Mutating a nanobody against a mycobacterial SCP2 domain

A small helical alanine, flanked by greasy side chains, lysines and arginines, marked the site on this SCP2 domain-containing protein from Mycobacterium. How each mutation affected binding was judged from predicted structures, so both the poses and the outcomes were computed, not measured.

Target: MTQTYPFLSEQWFGAVKDLLADGEPELPEPLRGLVVNVNVTDVGVQTTYRGCWFEPGFSDDAEAALTTTSQLAYDVMIEKNLALGVRAIATGKAKLKGDKTKMMKLRAVRPTAAQEAFEQCVREVTRL

Starting nanobody: EVQLVESGGGLVQAGGSLRLSCVASGIISDDDMMAWYRQPPGNERDWVATIWEDSTFYADSVKGRFTVSRDNAKNTLYLQMNSLEPEDTATYYCWDLLRDIWGQGTLVTVSS

Modelled complex:
Amino acid sequence: MTQTYPFLSEQWFGAVKDLLADGEPELPEPLRGLVVNVNVTDVGVQTTYRGCWFEPGFSDDAEAALTTTSQLAYDVMIEKNLALGVRAIATGKAKLKGDKTKMMKLRAVRPTAAQEAFEQCVREVTRL
Amino acid sequence: EVQLVESGGGLVQAGGSLRLSCVASGIISDDDMMAWYRQPPGNERDWVATIWEDSTFYADSVKGRFTVSRDNAKNTLYLQMNSLEPEDTATYYCWDLLRDIWGQGTLVTVSS
């Protein structure tokens, strides 16, 4: 049984880091080197998304910034419900700044098998 | 610079229909996220509908009555409004989200 950790907790970031230590997944070219700062307002968490994983804190190198809630971030980025993500941006429930066109086009990028496997591992260690 | 111009607003009786148009001065494509918002008198702008690529999204209050579409050959976004109610009275705005460009608005008044 895989132990789970609260989404965006210190323990959860630690679990994600441990998964990365087994090897970074090979990502499709548009995701390589991606840096997006994510401000999760309801829980007061700042994090950096790097195409397939999260790190605590913001990066000075981010090319985009997302402001969202923990439930939206979970549904879209962990459970991969991309339609909810598009609706959130479209209705203003989430805010995207920076290179908006590039960010919205990432939705059409096919994930690699390695990316899907990694994302599934993250999902298995994540709880609300 | 791209500009958006709405038209098709007017006075209509409850239960009636109107079709709004939003003409872009530049090329629009499926990659553009285009939306309709409305501002009822004395209120804030409310989201109505969005179209992006093959996907459409609707506010619950208009679902089943309104249809957003576009004709890329004419650089035009449409809002078909059926079964209009007095609560639909508002100035309707077209928005290109990715370019962050708004039109000037077109007034729709629905009388009982």
């Amino acid at each position: 049984m895989t132990q789970t950790y609260p989404f965006l907790s210190e323990q959860w970031f630690g679990a994600v880091k441990d998964l990365l230590a087994d090897g970074e997944p090979e990502l499709p070219e548009p995701l390589r080197g991606l840096v997006v700062n994510v401000n999760v307002t309801d829980v007061g968490v700042q994090t950096t998304y790097r195409g397939c994983w999260f790190e605590p804190g913001f990066s000075d190198d981010a090319e985009a910034a997302l402001t969202t809630t923990s439930q939206l971030a979970y549904d879209v980025m962990i459970e991969k419900n991309l339609a909810l993500g598009v609706r959130a941006i479209a209705t203003g429930k989430a805010k995207l700044k920076g290179d908006k066109t590039k960010m919205m086009k990432l939705r059409a990028v096919r994930p690699t098998a390695a990316q899907e496997a990694f994302e599934q591992c993250v999902r298995e260690v994540t709880r609300l | 610079e791209v500009q958006l111009v709405e038209s098709g607003g007017g006075l209509v009786q409850a239960g009636g229909s109107l079709r709004l148009s939003c003409v872009a001065s530049g090329i629009i494509s499926d990659d553009d996220m285009m939306a309709w918002y409305r501002q009822p008198p004395g209120n804030e702008r409310d989201w109505v509908a969005t179209i992006w690529e093959d996907s459409t999204f609707y506010a619950d209050s208009v679902k089943g009555r309104f249809t957003v579409s576009r004709d890329n050959a004419k650089n035009t976004l449409y809002l078909q409004m059926n079964s209009l109610e007095p609560e639909d009275t508002a100035t309707y705005y077209c928005w290109d989200l990715l370019r962050d460009i708004w039109g000037q608005g077109t007034l729709v008044t629905v009388s009982s």

Numbering runs sequentially along each chain and follows no antibody scheme. That alanine, the target's Ala90, initially met the nanobody's Met33, Tyr37 and Thr50.

Step 1. Arginine in place of Trp52 (CDR2), with lysine in place of Leu98 (CDR3), was predicted to impair binding. The tryptophan had rested on the target's Val86, Met104 and Arg107, and the leucine on its Lys100. No reliable pose emerged, perhaps because both mutations put positive charge beside positive charge.

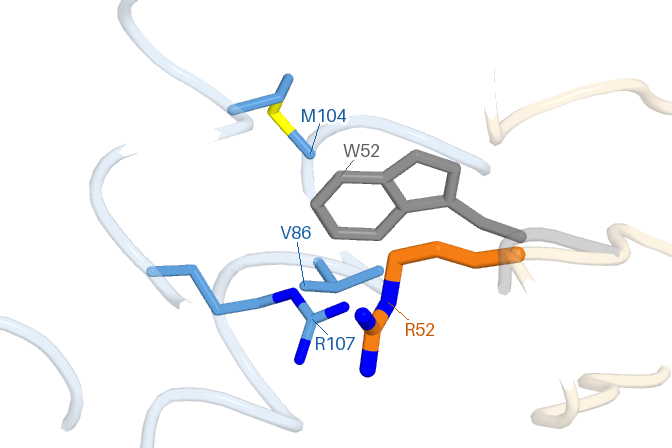
Arginine at binder position 52 (orange) overlaid on the earlier pose with the old tryptophan (gray), beside target Val86, Met104 and Arg107 (blue). Each close-up shows one of several predicted models, with close polar atoms joined by dashes; the description keeps to bonds found in a majority of the models.

Step 2. Glutamate in place of Leu97 and asparagine in place of Leu98 were together computed to be unfavorable. These CDR3 leucines had covered the target's Ile89 and Lys100. The variant could not be placed confidently; losing two greasy contacts at once may have been responsible.

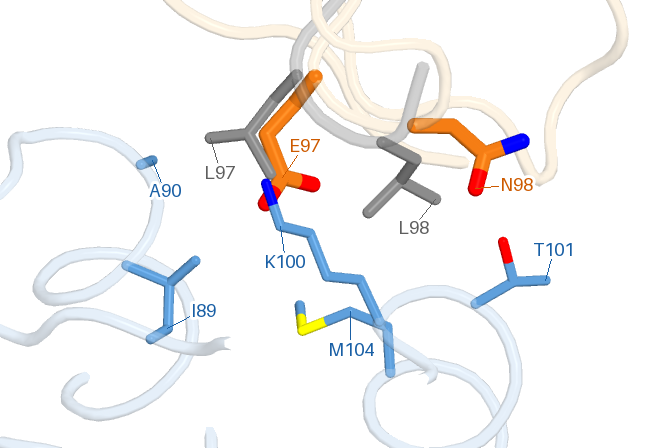
Glu97 and Asn98 overlaid on the earlier pose, near target Ile89, Lys100 and Met104.

Step 3. Lysine in place of Trp52 was predicted to be deleterious on its own. The pose again became uncertain. A flexible cation was probably a poor substitute for a ring lying against the target's Val86, Met104 and Arg107.

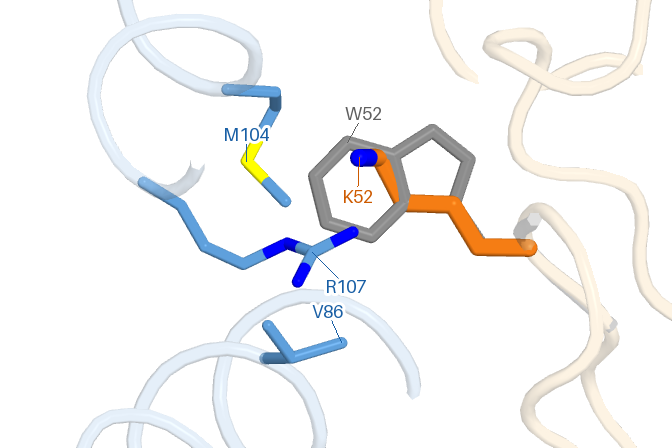
Lys52 overlaid on the earlier pose, near target Val86, Met104 and Arg107.

Step 4. Phenylalanine in place of Leu98, plus glycine in place of Asp100, was predicted to impair binding. The leucine had leaned on the target's Lys100, which the nanobody's aspartate only grazed. Without a dependable pose, the cause stayed unclear.

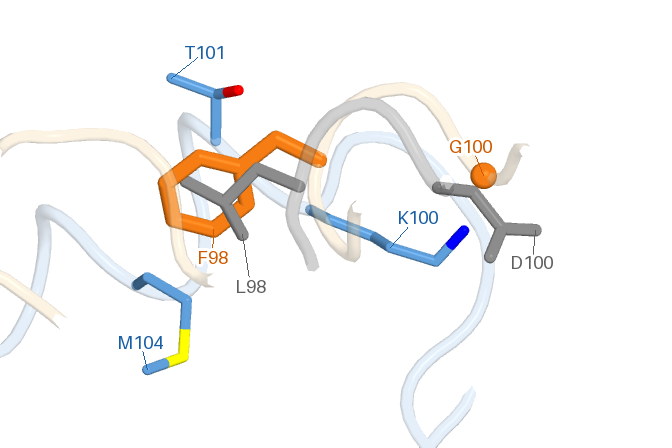
Phe98 and Gly100 with target Lys100, Thr101 and Met104.

Step 5. Glutamate in place of Phe57 (CDR2) and tyrosine in place of Leu98 were computed to be unfavorable as a pair. The model gave no trustworthy pose. Removing the ring from the target's Val86 and Arg87 could have hurt, as could extra bulk beside its Lys100.

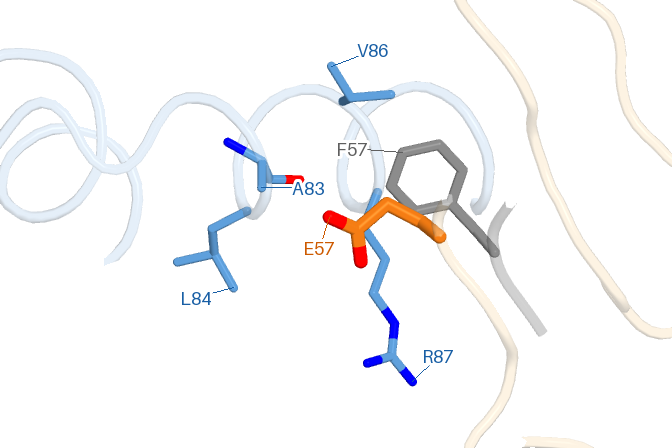
Glu57 with target Leu84, Val86 and Arg87.

Step 6. Asparagine in place of Thr50 and lysine in place of Glu53, both in CDR2, were predicted to be deleterious. Thr50 had touched the target's Ala90, and Glu53 had formed a salt bridge with its Arg107. Charge reversal was a plausible culprit, though the pose was uncertain and neither mutation was tested alone.

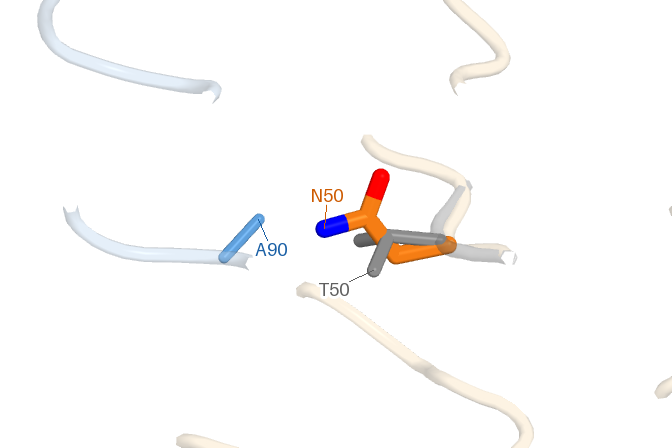
Asn50 overlaid on the earlier pose, beside target Ala90.

Step 7. Tyrosine in place of Trp52 was predicted to improve binding greatly, and became the best design so far. The smaller ring kept the packing on the target's Val86 and Met104 while adding a hydrogen bond to Arg107. The nanobody's Leu98 also reached Met104. Tyrosine apparently suited a patch that was greasy with a polar edge.

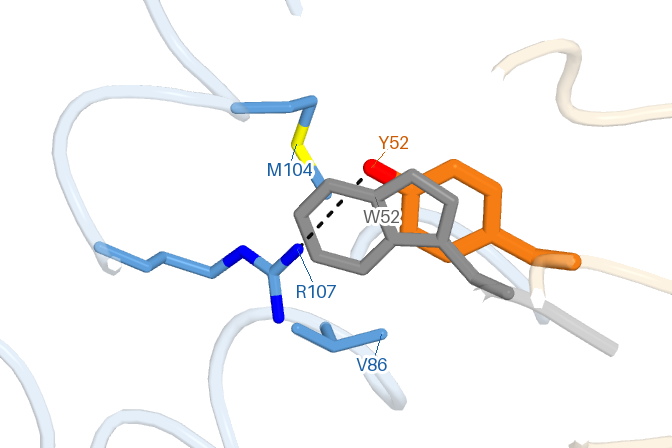
Tyr52 replacing tryptophan, with target Val86, Met104 and Arg107.

Step 8. Tyrosine in place of Thr50, with glutamine in place of Tyr52, was computed to be unfavorable. Tyr50 touched the target's Arg87 and Ala90 but lacked the hydrogen bond that threonine had by then made to the Ala90 backbone. Gln52 merely brushed the target's Val86 and Arg107. The nanobody shifted: its Met33 moved from Ile89 and Ala90 to Val86, and its Trp47 lost a bond to the Ala90 backbone. New bonds from framework Tyr37 to the target backbone evidently did not compensate.

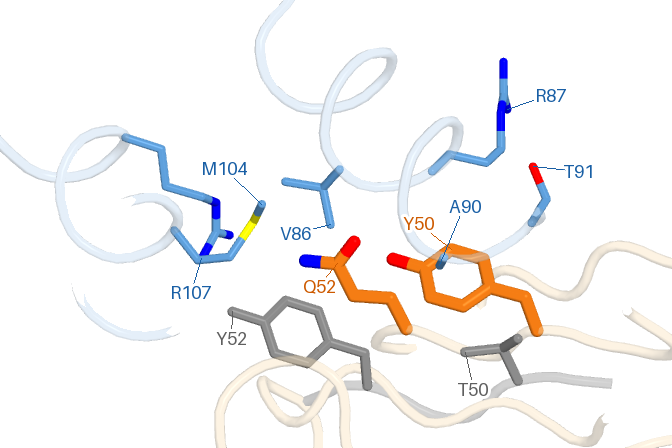
Tyr50 and Gln52 with target Val86, Arg87, Ala90 and Arg107.

Step 9. Glutamate in place of Asp31 (CDR1) and tryptophan in place of Phe57 were predicted to be beneficial, and both were kept. Asp31 had by then scarcely reached the target's Lys105, and Glu31 made no lasting contact. Trp57 retained the ring's packing on the target's Arg87, Ala90 and Thr91 and added Val86. That broader coverage was the likelier explanation, although it was not isolated.

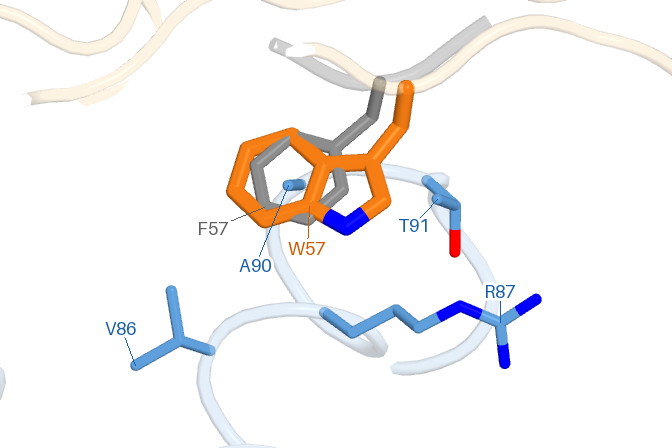
Trp57 replacing phenylalanine, with target Val86, Arg87, Ala90 and Thr91.

Step 10. Proline in place of Leu97 was predicted to impair binding severely. Leucine had packed against the target's Ile89 and hydrogen-bonded to Lys100 through its own backbone. No convincing pose remained, possibly because proline's ring forced the loop out of that arrangement.

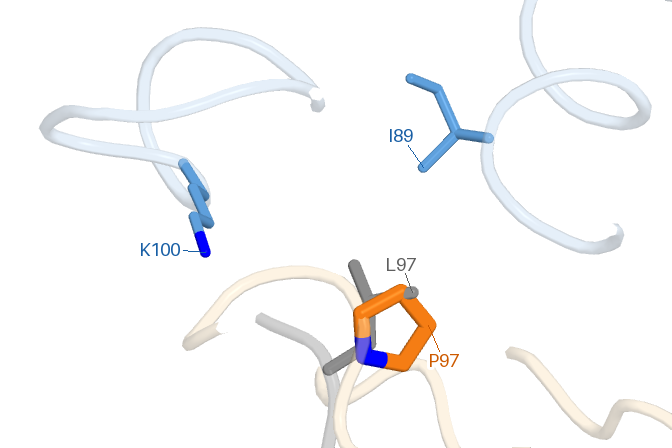
Pro97 with target Ile89 and Lys100.

Step 11. Phenylalanine in place of Thr50, with alanine in place of Asp100, was computed to be strongly unfavorable. The pose was unreliable. The aspartate had hardly touched the target's Lys100, so suspicion fell on the bulky ring, which could not reproduce threonine's hydrogen bond to the target's Ala90.

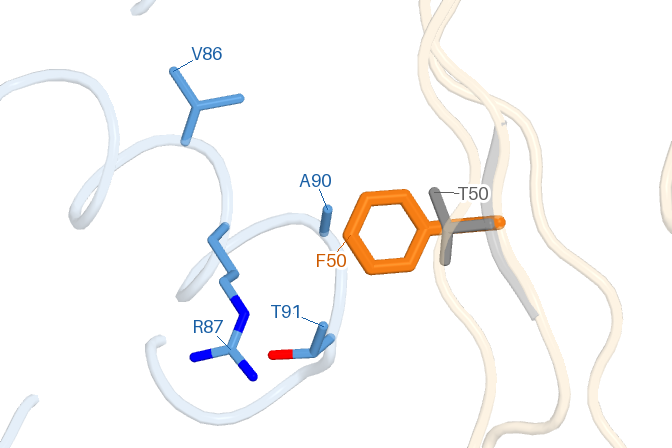
Phe50 overlaid on the earlier pose, near target Val86, Arg87, Ala90 and Thr91.

Step 12. Asparagine in place of Leu97 and isoleucine in place of Leu98 were predicted to improve binding, giving a new best design so far. Asn97 gave up the target's Ile89 but kept the backbone bond to Lys100 and added a side-chain one. Ile98 stayed on the target's Lys100 while losing Met104. The pair seemed to hold the lysine by both its polar tip and its hydrocarbon stem.

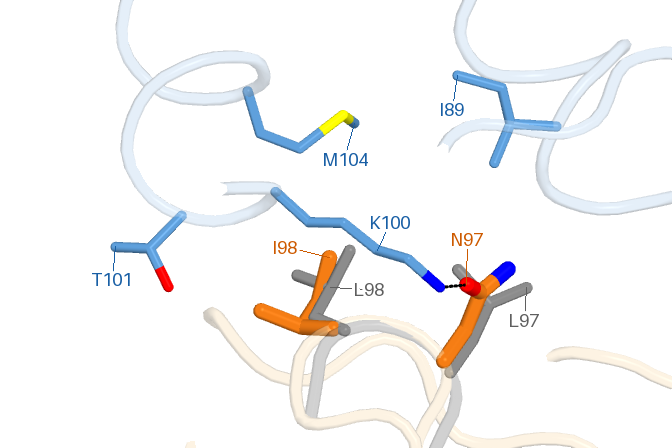
Asn97 and Ile98 with target Ile89, Lys100 and Met104.

Step 13. Aspartate in place of Asn97, with leucine in place of Ile98, was predicted to be highly deleterious. Asp97 kept the backbone bond and formed a salt bridge with the target's Lys100, but Leu98 only skimmed Lys100 and Thr101. The nanobody's Glu31 also paired with the target's Lys105. Looser packing was one possible cause.

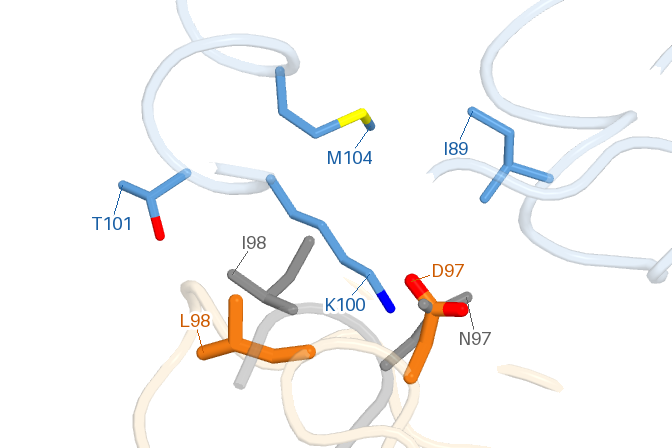
Asp97 and Leu98 with target Lys100, Thr101 and Met104.

Step 14. Isoleucine in place of Met33 (CDR1) was computed to be very unfavorable. Methionine had lain against the target's Ile89 and Ala90, whereas isoleucine touched Met104 instead. The nanobody's Trp47 lost its bond to the Ala90 backbone, although Glu31 gained the Lys105 salt bridge. The shorter, branched side chain probably could not fill the same space.

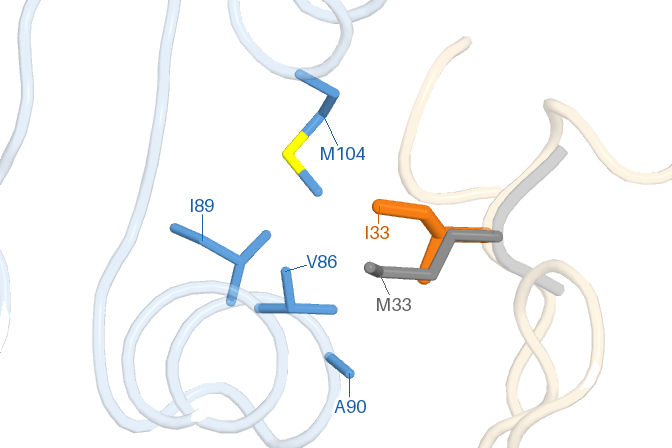
Ile33 with target Ile89, Ala90 and Met104.

Step 15. Aspartate in place of Asn97, this time alone, was again predicted to impair binding sharply. The salt bridges to the target's Lys100 and Lys105 reappeared and the backbone bond survived, so the contacts did not explain the drop. It did show that aspartate was enough to produce a large loss without the leucine of step 13.

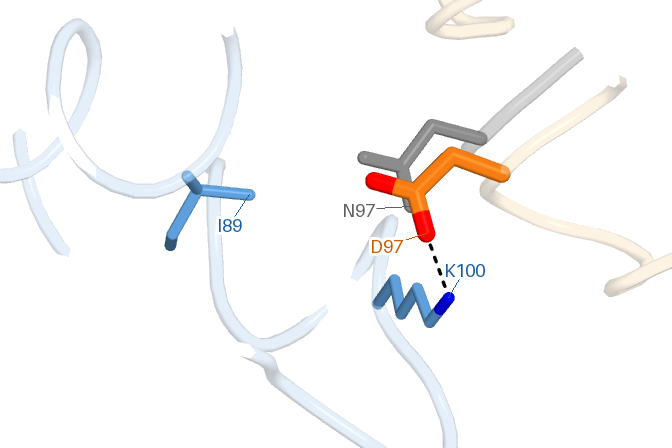
Asp97 with target Ile89 and Lys100.

Step 16. Arginine in place of Asn97 was predicted to be deleterious. It packed on the target's Ile89, bonded to that residue's backbone and kept its own backbone bond to Lys100, but asparagine's side-chain bond was gone. Glu31 again paired with the target's Lys105. Like aspartate, arginine may have been costly to pull out of water into this spot.

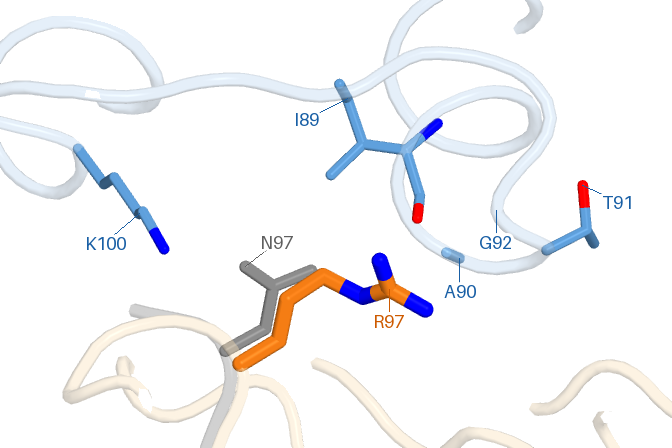
Arg97 with target Ile89, Gly92 and Lys100.

Step 17. Proline in place of Tyr52 was computed to be strongly unfavorable. No credible pose was found. Proline had neither the aromatic face that covered the target's Val86 and Met104 nor a hydroxyl for Arg107, and it may also have distorted CDR2.

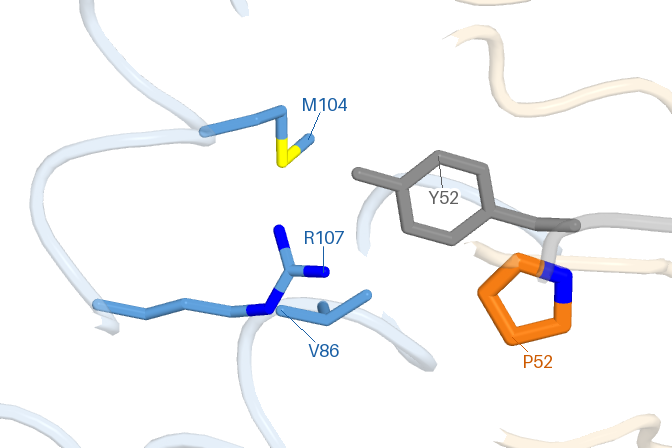
Pro52 with target Val86, Met104 and Arg107.

Step 18. Lysine in place of Thr50, with aspartate in place of Glu53, was predicted to impair binding heavily. The pose was again indeterminate. A long cation may have fitted badly against the target's Ala90, or the shorter acid may have fallen short of its Arg107.

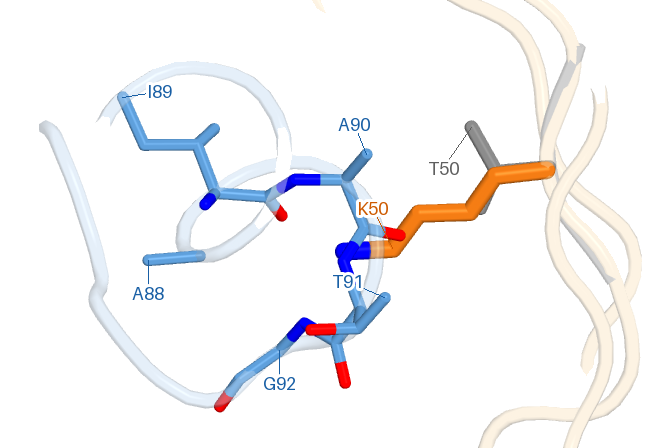
Lys50 overlaid on the earlier pose, near target Ile89, Ala90 and Thr91.

The best design overall came from step 12. It carried Glu31, Tyr52, Trp57, Asn97 and Ile98, had a confidently modelled interface, and was predicted to bind far better than the starting nanobody.

Final nanobody: EVQLVESGGGLVQAGGSLRLSCVASGIISDEDMMAWYRQPPGNERDWVATIYEDSTWYADSVKGRFTVSRDNAKNTLYLQMNSLEPEDTATYYCWDNIRDIWGQGTLVTVSS

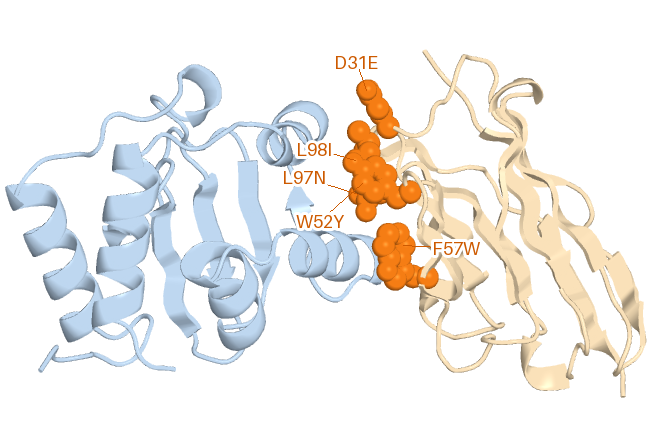
The final complex, with the target pale blue, the nanobody pale orange and the mutated side chains as orange spheres.

The predictions favored a close fit around the target's Ala90, with the nanobody's Met33 packing against it and Trp47 and Thr50 bonding to its backbone. In CDR2 they favored tyrosine at 52 for the target's Val86, Met104 and Arg107, glutamate at 53 for Arg107, and a broad aromatic at 57. In CDR3 they favored a neutral amide at 97 and an aliphatic side chain at 98, both meeting the target's Lys100.

They argued against cations or proline at 52, charge or proline at 97, and isoleucine at 33. Larger residues at 50 also fared badly, though always alongside another mutation. Despite the site's many positive charges, added salt bridges were no guarantee of better predicted binding.